# Shaping a Minibinder Against DsrE

A single tryptophan occurs in the target sequence, the sulfur reduction protein DsrE from Nitrospirales. It sits just past the end of a helix, beside a nonpolar patch bordered by the protein's last strand. An 85-residue minibinder was modelled against this surface. Nothing here was measured: the structures were computed, and every statement about binding was inferred from them.

Target sequence: MTPAILFLIRSDPTSTHRSIEGLRIALSFLASWESAHVILVNHAVALLSKDIDNMCDSDTLEKLLPTFKDMETPFYVEKEASRQIDFDPGFSIHPISHAQISDMIAHTSYSMVF

Starting binder: PPKISDEELEKILAAVVEKAVKSPKGVVDLPVSDLKGVLSSPTDPEGEVRVMKAFKRVMKGSTAKVIIVLKDENGETILEITLKN

Structure prediction before any mutation:
Amino acid sequence: MTPAILFLIRSDPTSTHRSIEGLRIALSFLASWESAHVILVNHAVALLSKDIDNMCDSDTLEKLLPTFKDMETPFYVEKEASRQIDFDPGFSIHPISHAQISDMIAHTSYSMVF
Amino acid sequence: PPKISDEELEKILAAVVEKAVKSPKGVVDLPVSDLKGVLSSPTDPEGEVRVMKAFKRVMKGSTAKVIIVLKDENGETILEITLKN
């Protein structure tokens, strides 16, 4: 059983840079950690939308997102929040329930919350 | 400030974990200033990974569950790290 690290990103990217910082840190771990999972909930699901112009650090986000697309990183998004988002089709989007999120967190040894 | 050694980093993080284990809720604050030379660089992605690898080494064999709350200079939460085996 390989240990994994889980990134739970929940901050609103239109009001704080924390959620974009979470993606930056997650990308570092995807390159160098044994296994990493990225979960987006609340307003953070909007990070993967077609229109990100209104976000606090959209320039940084624009530089990060192509790497996630190239790597085909699976993004796990909270199902109800994801229904309100016009996602960029270049991302690998996996809508999951709150119960599935709780289960992923419970089975992960290390997690970081943004 | 100069980068700290892996041995020094592990000693710092082991003390943080021990403090969290002794706390009633398993939670401890970690001021970012205690990680000078590792997390003080805004473009050092290896520093972020290095800290988590050191936590993994410190937690090896432990049955504890701890939460480390990283704080900025103003006392505001930067992120929460949960560690368990």
């Amino acid at each position: 059983m390989t240990p994994a690290i889980l990134f739970l990103i929940r901050s609103d990217p239109t009001s704080t840079h924390r959620s974009i910082e979470g993606l930056r840190i997650a990308l570092s771990f995807l390159a160098s950690w044994e296994s990493a999972h990225v979960i987006l909930v609340n307003h953070a699901v909007a990070l993967l939308s077609k229109d990100i112009d209104n976000m606090c650090d959209s320039d940084t986000l624009e530089k990060l997102l192509p790497t996630f697309k190239d790597m085909e990183t699976p993004f796990y998004v909270e199902k109800e929040a994801s229904r309100q988002i016009d996602f960029d089709p270049g991302f690998s989007i996996h809508p999951i329930s709150h119960a599935q999120i709780s289960d992923m967190i419970a089975h992960t040894s290390y997690s970081m919350v943004f | 400030p100069p980068k700290i050694s892996d041995e020094e980093l592990e000693k710092i993080l082991a003390a943080v974990v021990e403090k969290a284990v002794k706390s009633p809720k398993g939670v401890v604050d970690l001021p970012v200033s205690d990680l000078k030379g590792v997390l003080s660089s805004p473009t050092d992605p290896e520093g972020e990974v290095r800290v988590m690898k050191a936590f993994k080494r410190v937690m090896k064999g432990s049955t504890a569950k701890v939460i480390i709350v990283l704080k900025d200079e103003n006392g505001e939460t930067i992120l929460e790290i949960t560690l368990k085996n």

In the starting model, the binder's second helix lay across target residues Ile25, Ser28, Phe29 and Trp33, while its third strand paired with the target's last strand through backbone hydrogen bonds. Each variant was compared with the parent sequence, meaning the best design up to that point.

## The paired strands and the central helix

The first variant had threonine in place of binder Lys84, a change predicted to diminish binding. The lysine, just beyond the third strand, had hydrogen-bonded to the backbone of target Ala106 and rested against Ser109, with further bonds from its own backbone. Threonine may have been too short to reach Ala106, but the complex could not be modelled reliably. Lys84 stayed.

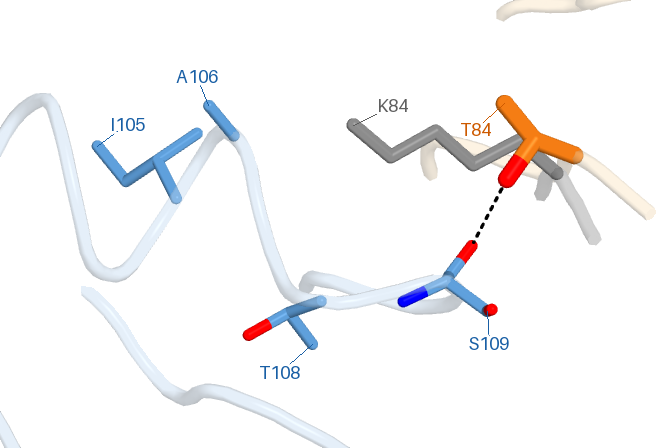
Threonine in place of binder Lys84 near target Ala106 and Ser109, with the old side chain gray, the new one orange and target residues blue. Dashes in these pictures mark polar contacts in a single prediction; a bond that most other predictions lack is treated as absent in the text.

With asparagine in place of Leu79, in the third strand, predicted affinity rose. Leucine had touched target Met112 and Phe114, whereas asparagine touched only Phe114. Elsewhere, binder Thr43 gained hydrogen bonds to target Arg24. A small shift in docking may have helped, since the local contacts did not explain the gain. This variant became the parent sequence.

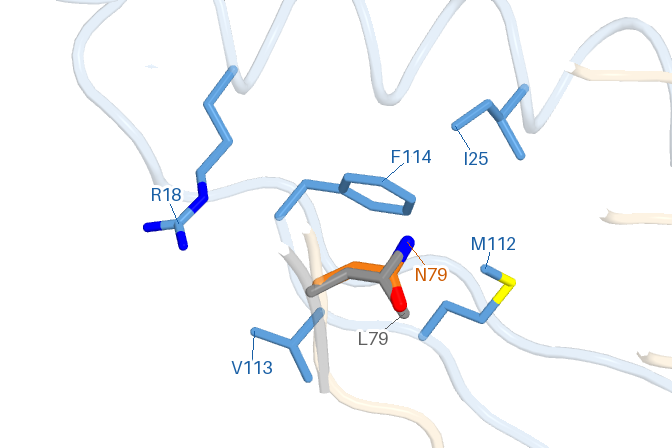
Asparagine in place of binder Leu79, with target Met112 and Phe114.

Glutamate in place of Met52, together with tyrosine in place of Asn79, was strongly disfavored by the calculation. No dependable pose emerged. From the second helix, methionine had reached among target Ile5, Phe29, Trp33 and Tyr110, where burying a charge would probably be costly. Tyrosine might also have crowded Phe114, so neither change could be blamed alone. Both were dropped.

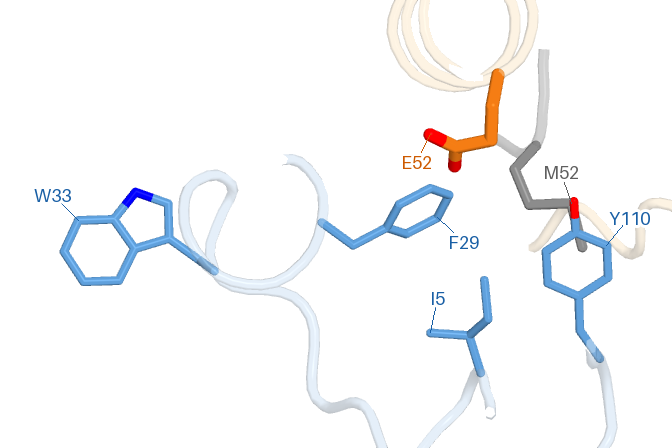
Glutamate in place of binder Met52, with target Ile5, Phe29, Trp33 and Tyr110.

The next variant combined phenylalanine in place of Glu48 with threonine in place of Ile67, and was predicted to boost binding. On the second helix, glutamate had met only target Ile25, while the aromatic ring also reached Phe29 and Met112. Position 67, in the second strand, made no lasting target contact in either form. Better coverage of the nonpolar patch was the likelier explanation, though it was not isolated. Both changes were carried forward.

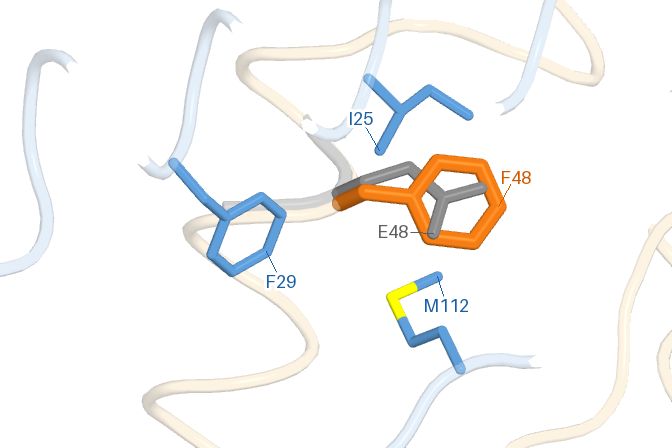
Phenylalanine in place of binder Glu48, with target Ile25, Phe29 and Met112.

Tyrosine in place of Ile81, in the third strand, left predicted affinity about level. Both side chains lay against target Met112. Binder Met59 gained contact with target Tyr110, but binder Phe48 lost Met112, suggesting that the larger ring merely redistributed the packing. The parent sequence was retained.

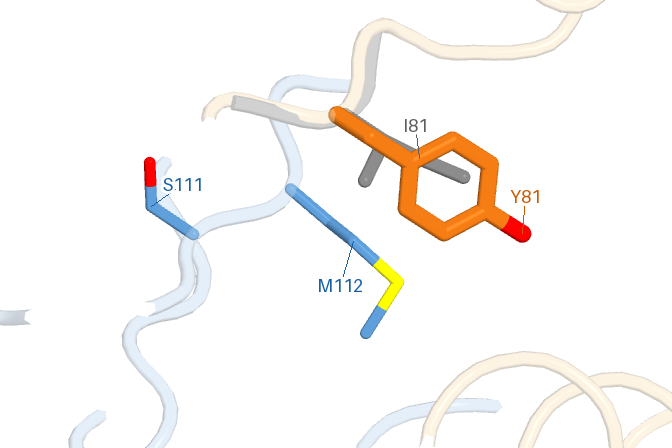
Tyrosine in place of binder Ile81, beside target Ser111 and Met112.

## The helical face and surrounding loops

The calculation favored isoleucine in place of Val49 combined with glutamate in place of Asp72. Isoleucine kept valine's contacts with target Ser28 and Phe29, perhaps filling the space more fully. The longer acid at loop position 72 formed a salt bridge with target Arg18, where aspartate had made no steady contact, and binder Ile78 also settled against that arginine. Either change could have helped, and both entered the parent sequence.

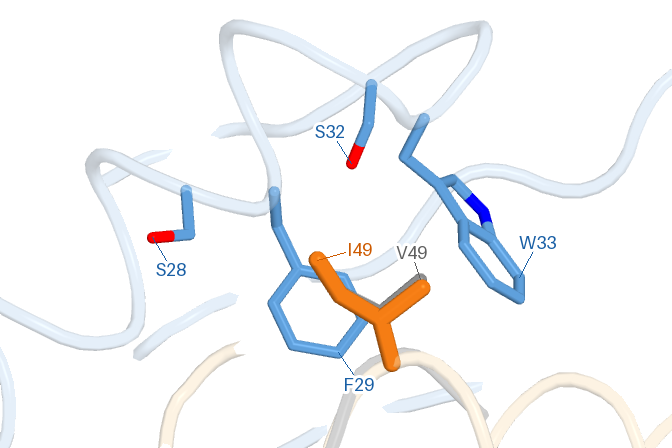
Isoleucine in place of binder Val49, with target Ser28, Phe29, Ser32 and Trp33.

Serine in place of Lys36 made little difference to predicted binding. Neither residue engaged the target from this loop position, and the change was not kept.

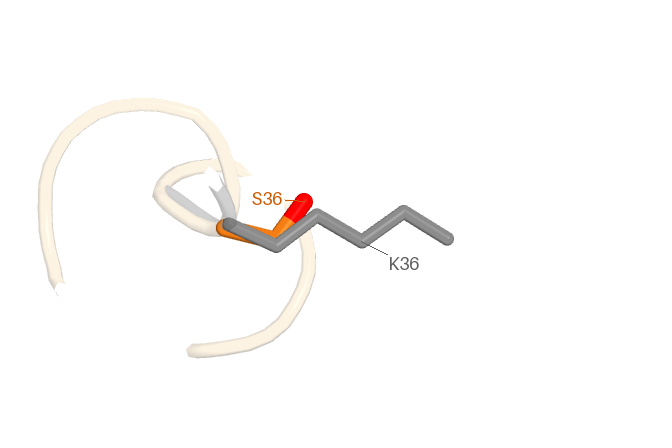
Serine in place of binder Lys36, with no target residue close enough to be drawn.

Predicted affinity fell with phenylalanine in place of Lys53 and valine in place of Lys84. On the second helix, phenylalanine leaned on target Trp33, as lysine had. Valine preserved the contacts with Ser109 but lost the hydrogen bond to the Ala106 backbone. Taken with the earlier threonine result, this suggested that position 84 needed lysine's long reach and amino group, although phenylalanine may have contributed. Both lysines remained.

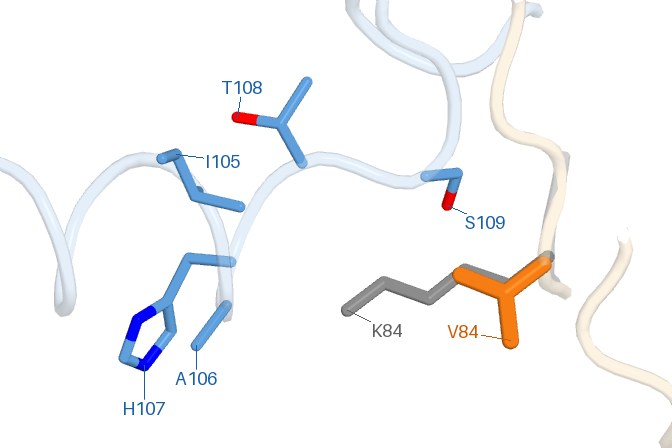
Valine in place of binder Lys84, near target Ala106 and Ser109.

Arginine in place of Lys53, with aspartate in place of Glu72, was neither favored nor disfavored by the calculation. Arginine kept the Trp33 contact and added a hydrogen bond to the backbone of target Ser32. Aspartate gave up the Arg18 salt bridge, and binder Ile78 lost its contact there too. The effects may have cancelled, or each may have been small. The parent sequence stood.

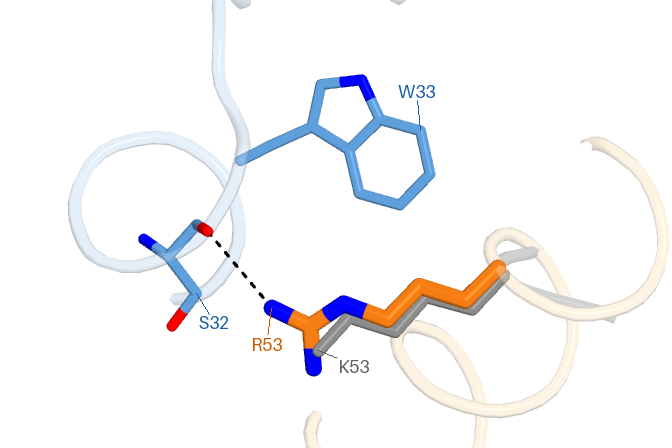
Arginine in place of binder Lys53, beside target Ser32 and Trp33.

Phenylalanine in place of Leu39 was predicted to diminish binding. Neither side chain held a contact with the target, yet the interface shifted: binder Pro45 met target Ser28, and binder Thr77 gained a backbone hydrogen bond to Arg18 while Ile78 lost its packing there. The bulkier ring may have disturbed its loop, but the contacts offered no clear cause. Leucine was kept.

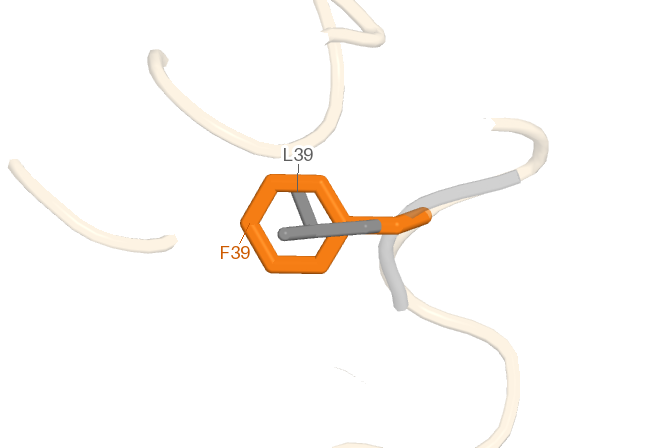
Phenylalanine in place of binder Leu39, with no target residue near enough to be shown.

## Packing around Met112 and Tyr110 of the target

One variant carried isoleucine in place of Val32, tyrosine in place of Phe48 and isoleucine in place of Leu83, and its predicted affinity rose. Loop position 32 remained out of steady contact, Tyr48 covered the same Ile25, Phe29 and Met112, and Ile83 kept leucine's contact with Tyr110. Binder Thr43 exchanged its hydrogen bonds to target Arg24 for packing, and Pro45 moved from Arg24 to Ser28. A subtly better fit was plausible, but no single change could be credited. All three were adopted.

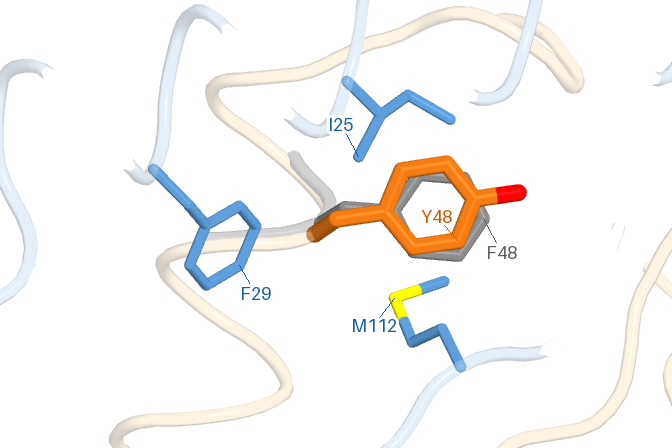
Tyrosine in place of binder Phe48, with target Ile25, Phe29 and Met112.

Leucine in place of Phe55, alongside methionine in place of Ile81, left predicted binding essentially unchanged. Helix position 55 had no persistent target contact before or after, and the flexible, nonpolar methionine took over isoleucine's contact with Met112. Neither change was retained.

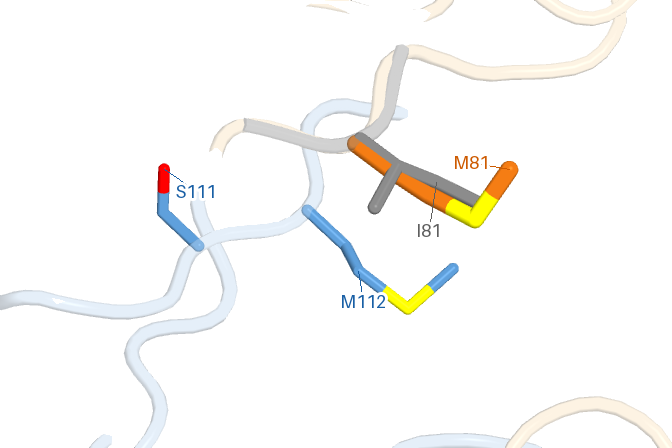
Methionine in place of binder Ile81, beside target Ser111 and Met112.

Predicted affinity also held steady with aspartate in place of Glu80 and leucine in place of Ile81. Position 80 kept its backbone hydrogen bond to target Val113, a bond that needs no particular side chain, and added packing there. Leucine still touched Met112. Binder Met52 traded Tyr110 for Met112, and Lys84 stopped packing against Ser109. The parent sequence was left as it was.

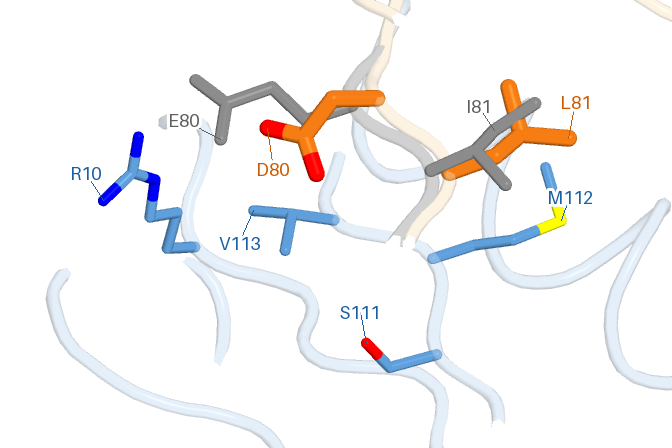
Aspartate in place of binder Glu80 and leucine in place of Ile81, with target Ser111, Met112 and Val113.

## The target helix and its neighboring strand

Arginine in place of Pro45, asparagine in place of Ile49 and alanine in place of Glu80 were together disfavored by the calculation. Proline had rested on target Ile25 and Ser28; arginine lost Ile25 and brought a positive charge close to Arg24. Asn49 hydrogen-bonded to Ser28, Ser32 and Trp33, but set a polar group against Phe29. Ala80 preserved the strand pairing. Binder Thr43 lost its hydrogen bond to Glu21 and its packing on Arg24, and Lys53 lost Trp33. Repulsion and poorer nonpolar packing probably outweighed the new bonds, and the variant was set aside.

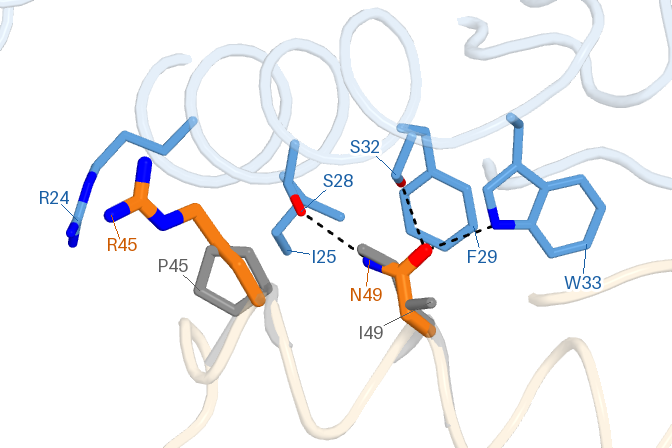
Arginine in place of binder Pro45 and asparagine in place of Ile49, with target Arg24, Ser28, Phe29, Ser32 and Trp33.

Tyrosine in place of Ile81 was tried again in the current parent sequence, and predicted affinity fell sharply. The ring still touched Met112, but binder Lys53 lost Trp33. Thr43 gave up its bond to Glu21 and switched from packing on Arg24 to hydrogen bonding with it, while Pro45 gained contact with Arg24. Because the same change had been neutral earlier, the intervening changes, perhaps Tyr48 or Ile83, may have left less room for a ring. Ile81 stayed.

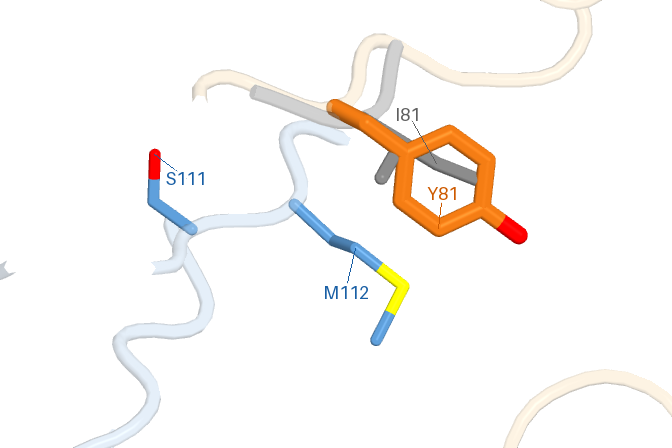
Tyrosine in place of binder Ile81, next to target Ser111 and Met112.

Lysine in place of Thr43, paired with tyrosine in place of Glu76, was predicted to diminish binding. Threonine had hydrogen-bonded to target Glu21 and packed against it and Arg24; lysine kept only the packing on Glu21. Tyrosine forfeited Glu76's salt bridge with Arg18, and binder Ile78 lost Arg18 as well. Pro45 gained Arg24 and Met52 gained Met112, apparently without making up for the polar contacts lost from these loops. Neither change was kept.

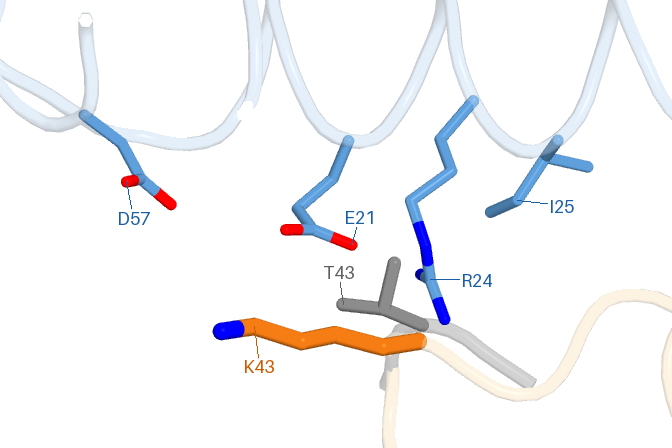
Lysine in place of binder Thr43, with target Glu21 and Arg24.

## What the target asks of a binder

The best design carried Ile32, Tyr48, Ile49, Thr67, Glu72, Asn79 and Ile83. Its interface was modelled with confidence, and its predicted binding was far better than that of the starting binder.

Final binder: PPKISDEELEKILAAVVEKAVKSPKGVVDLPISDLKGVLSSPTDPEGYIRVMKAFKRVMKGSTAKVTIVLKEENGETINEITIKN

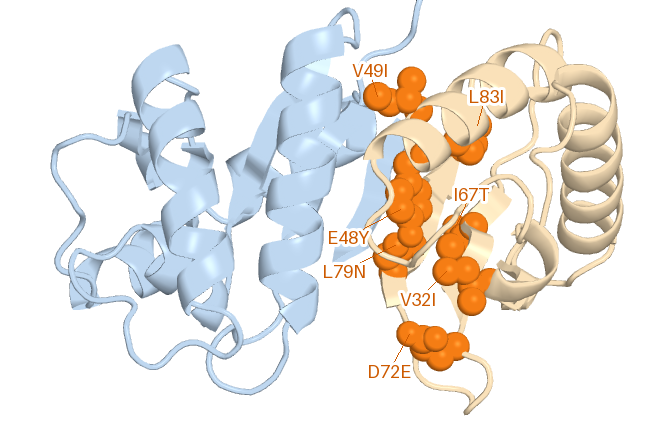
The whole final complex, with the target pale blue, the binder pale orange and side chains that differ from the start as orange spheres.

The predictions favored a nonpolar helical face on the binder: an aromatic ring at position 48 over target Ile25, Phe29 and Met112, a branched aliphatic residue at 49 against Ser28 and Phe29, and methionine at 52 among Ile5, Phe29, Trp33 and Tyr110. Beside it, they favored a strand paired with target Ser111 and Val113, with asparagine at 79, aliphatic side chains at 81 and 83, and lysine at 84 reaching the Ala106 backbone. At the rim, the preferred design placed Thr43 by target Glu21 and acids at 72 and 76 by Arg18, although their separate contributions were unresolved.

The calculations argued against short replacements for Lys84, phenylalanine at 39 and, in the later design, tyrosine at 81. With less certainty, since these changes came in combinations, they also disfavored charged or polar residues at 49 and 52 and added positive charge near target Arg24.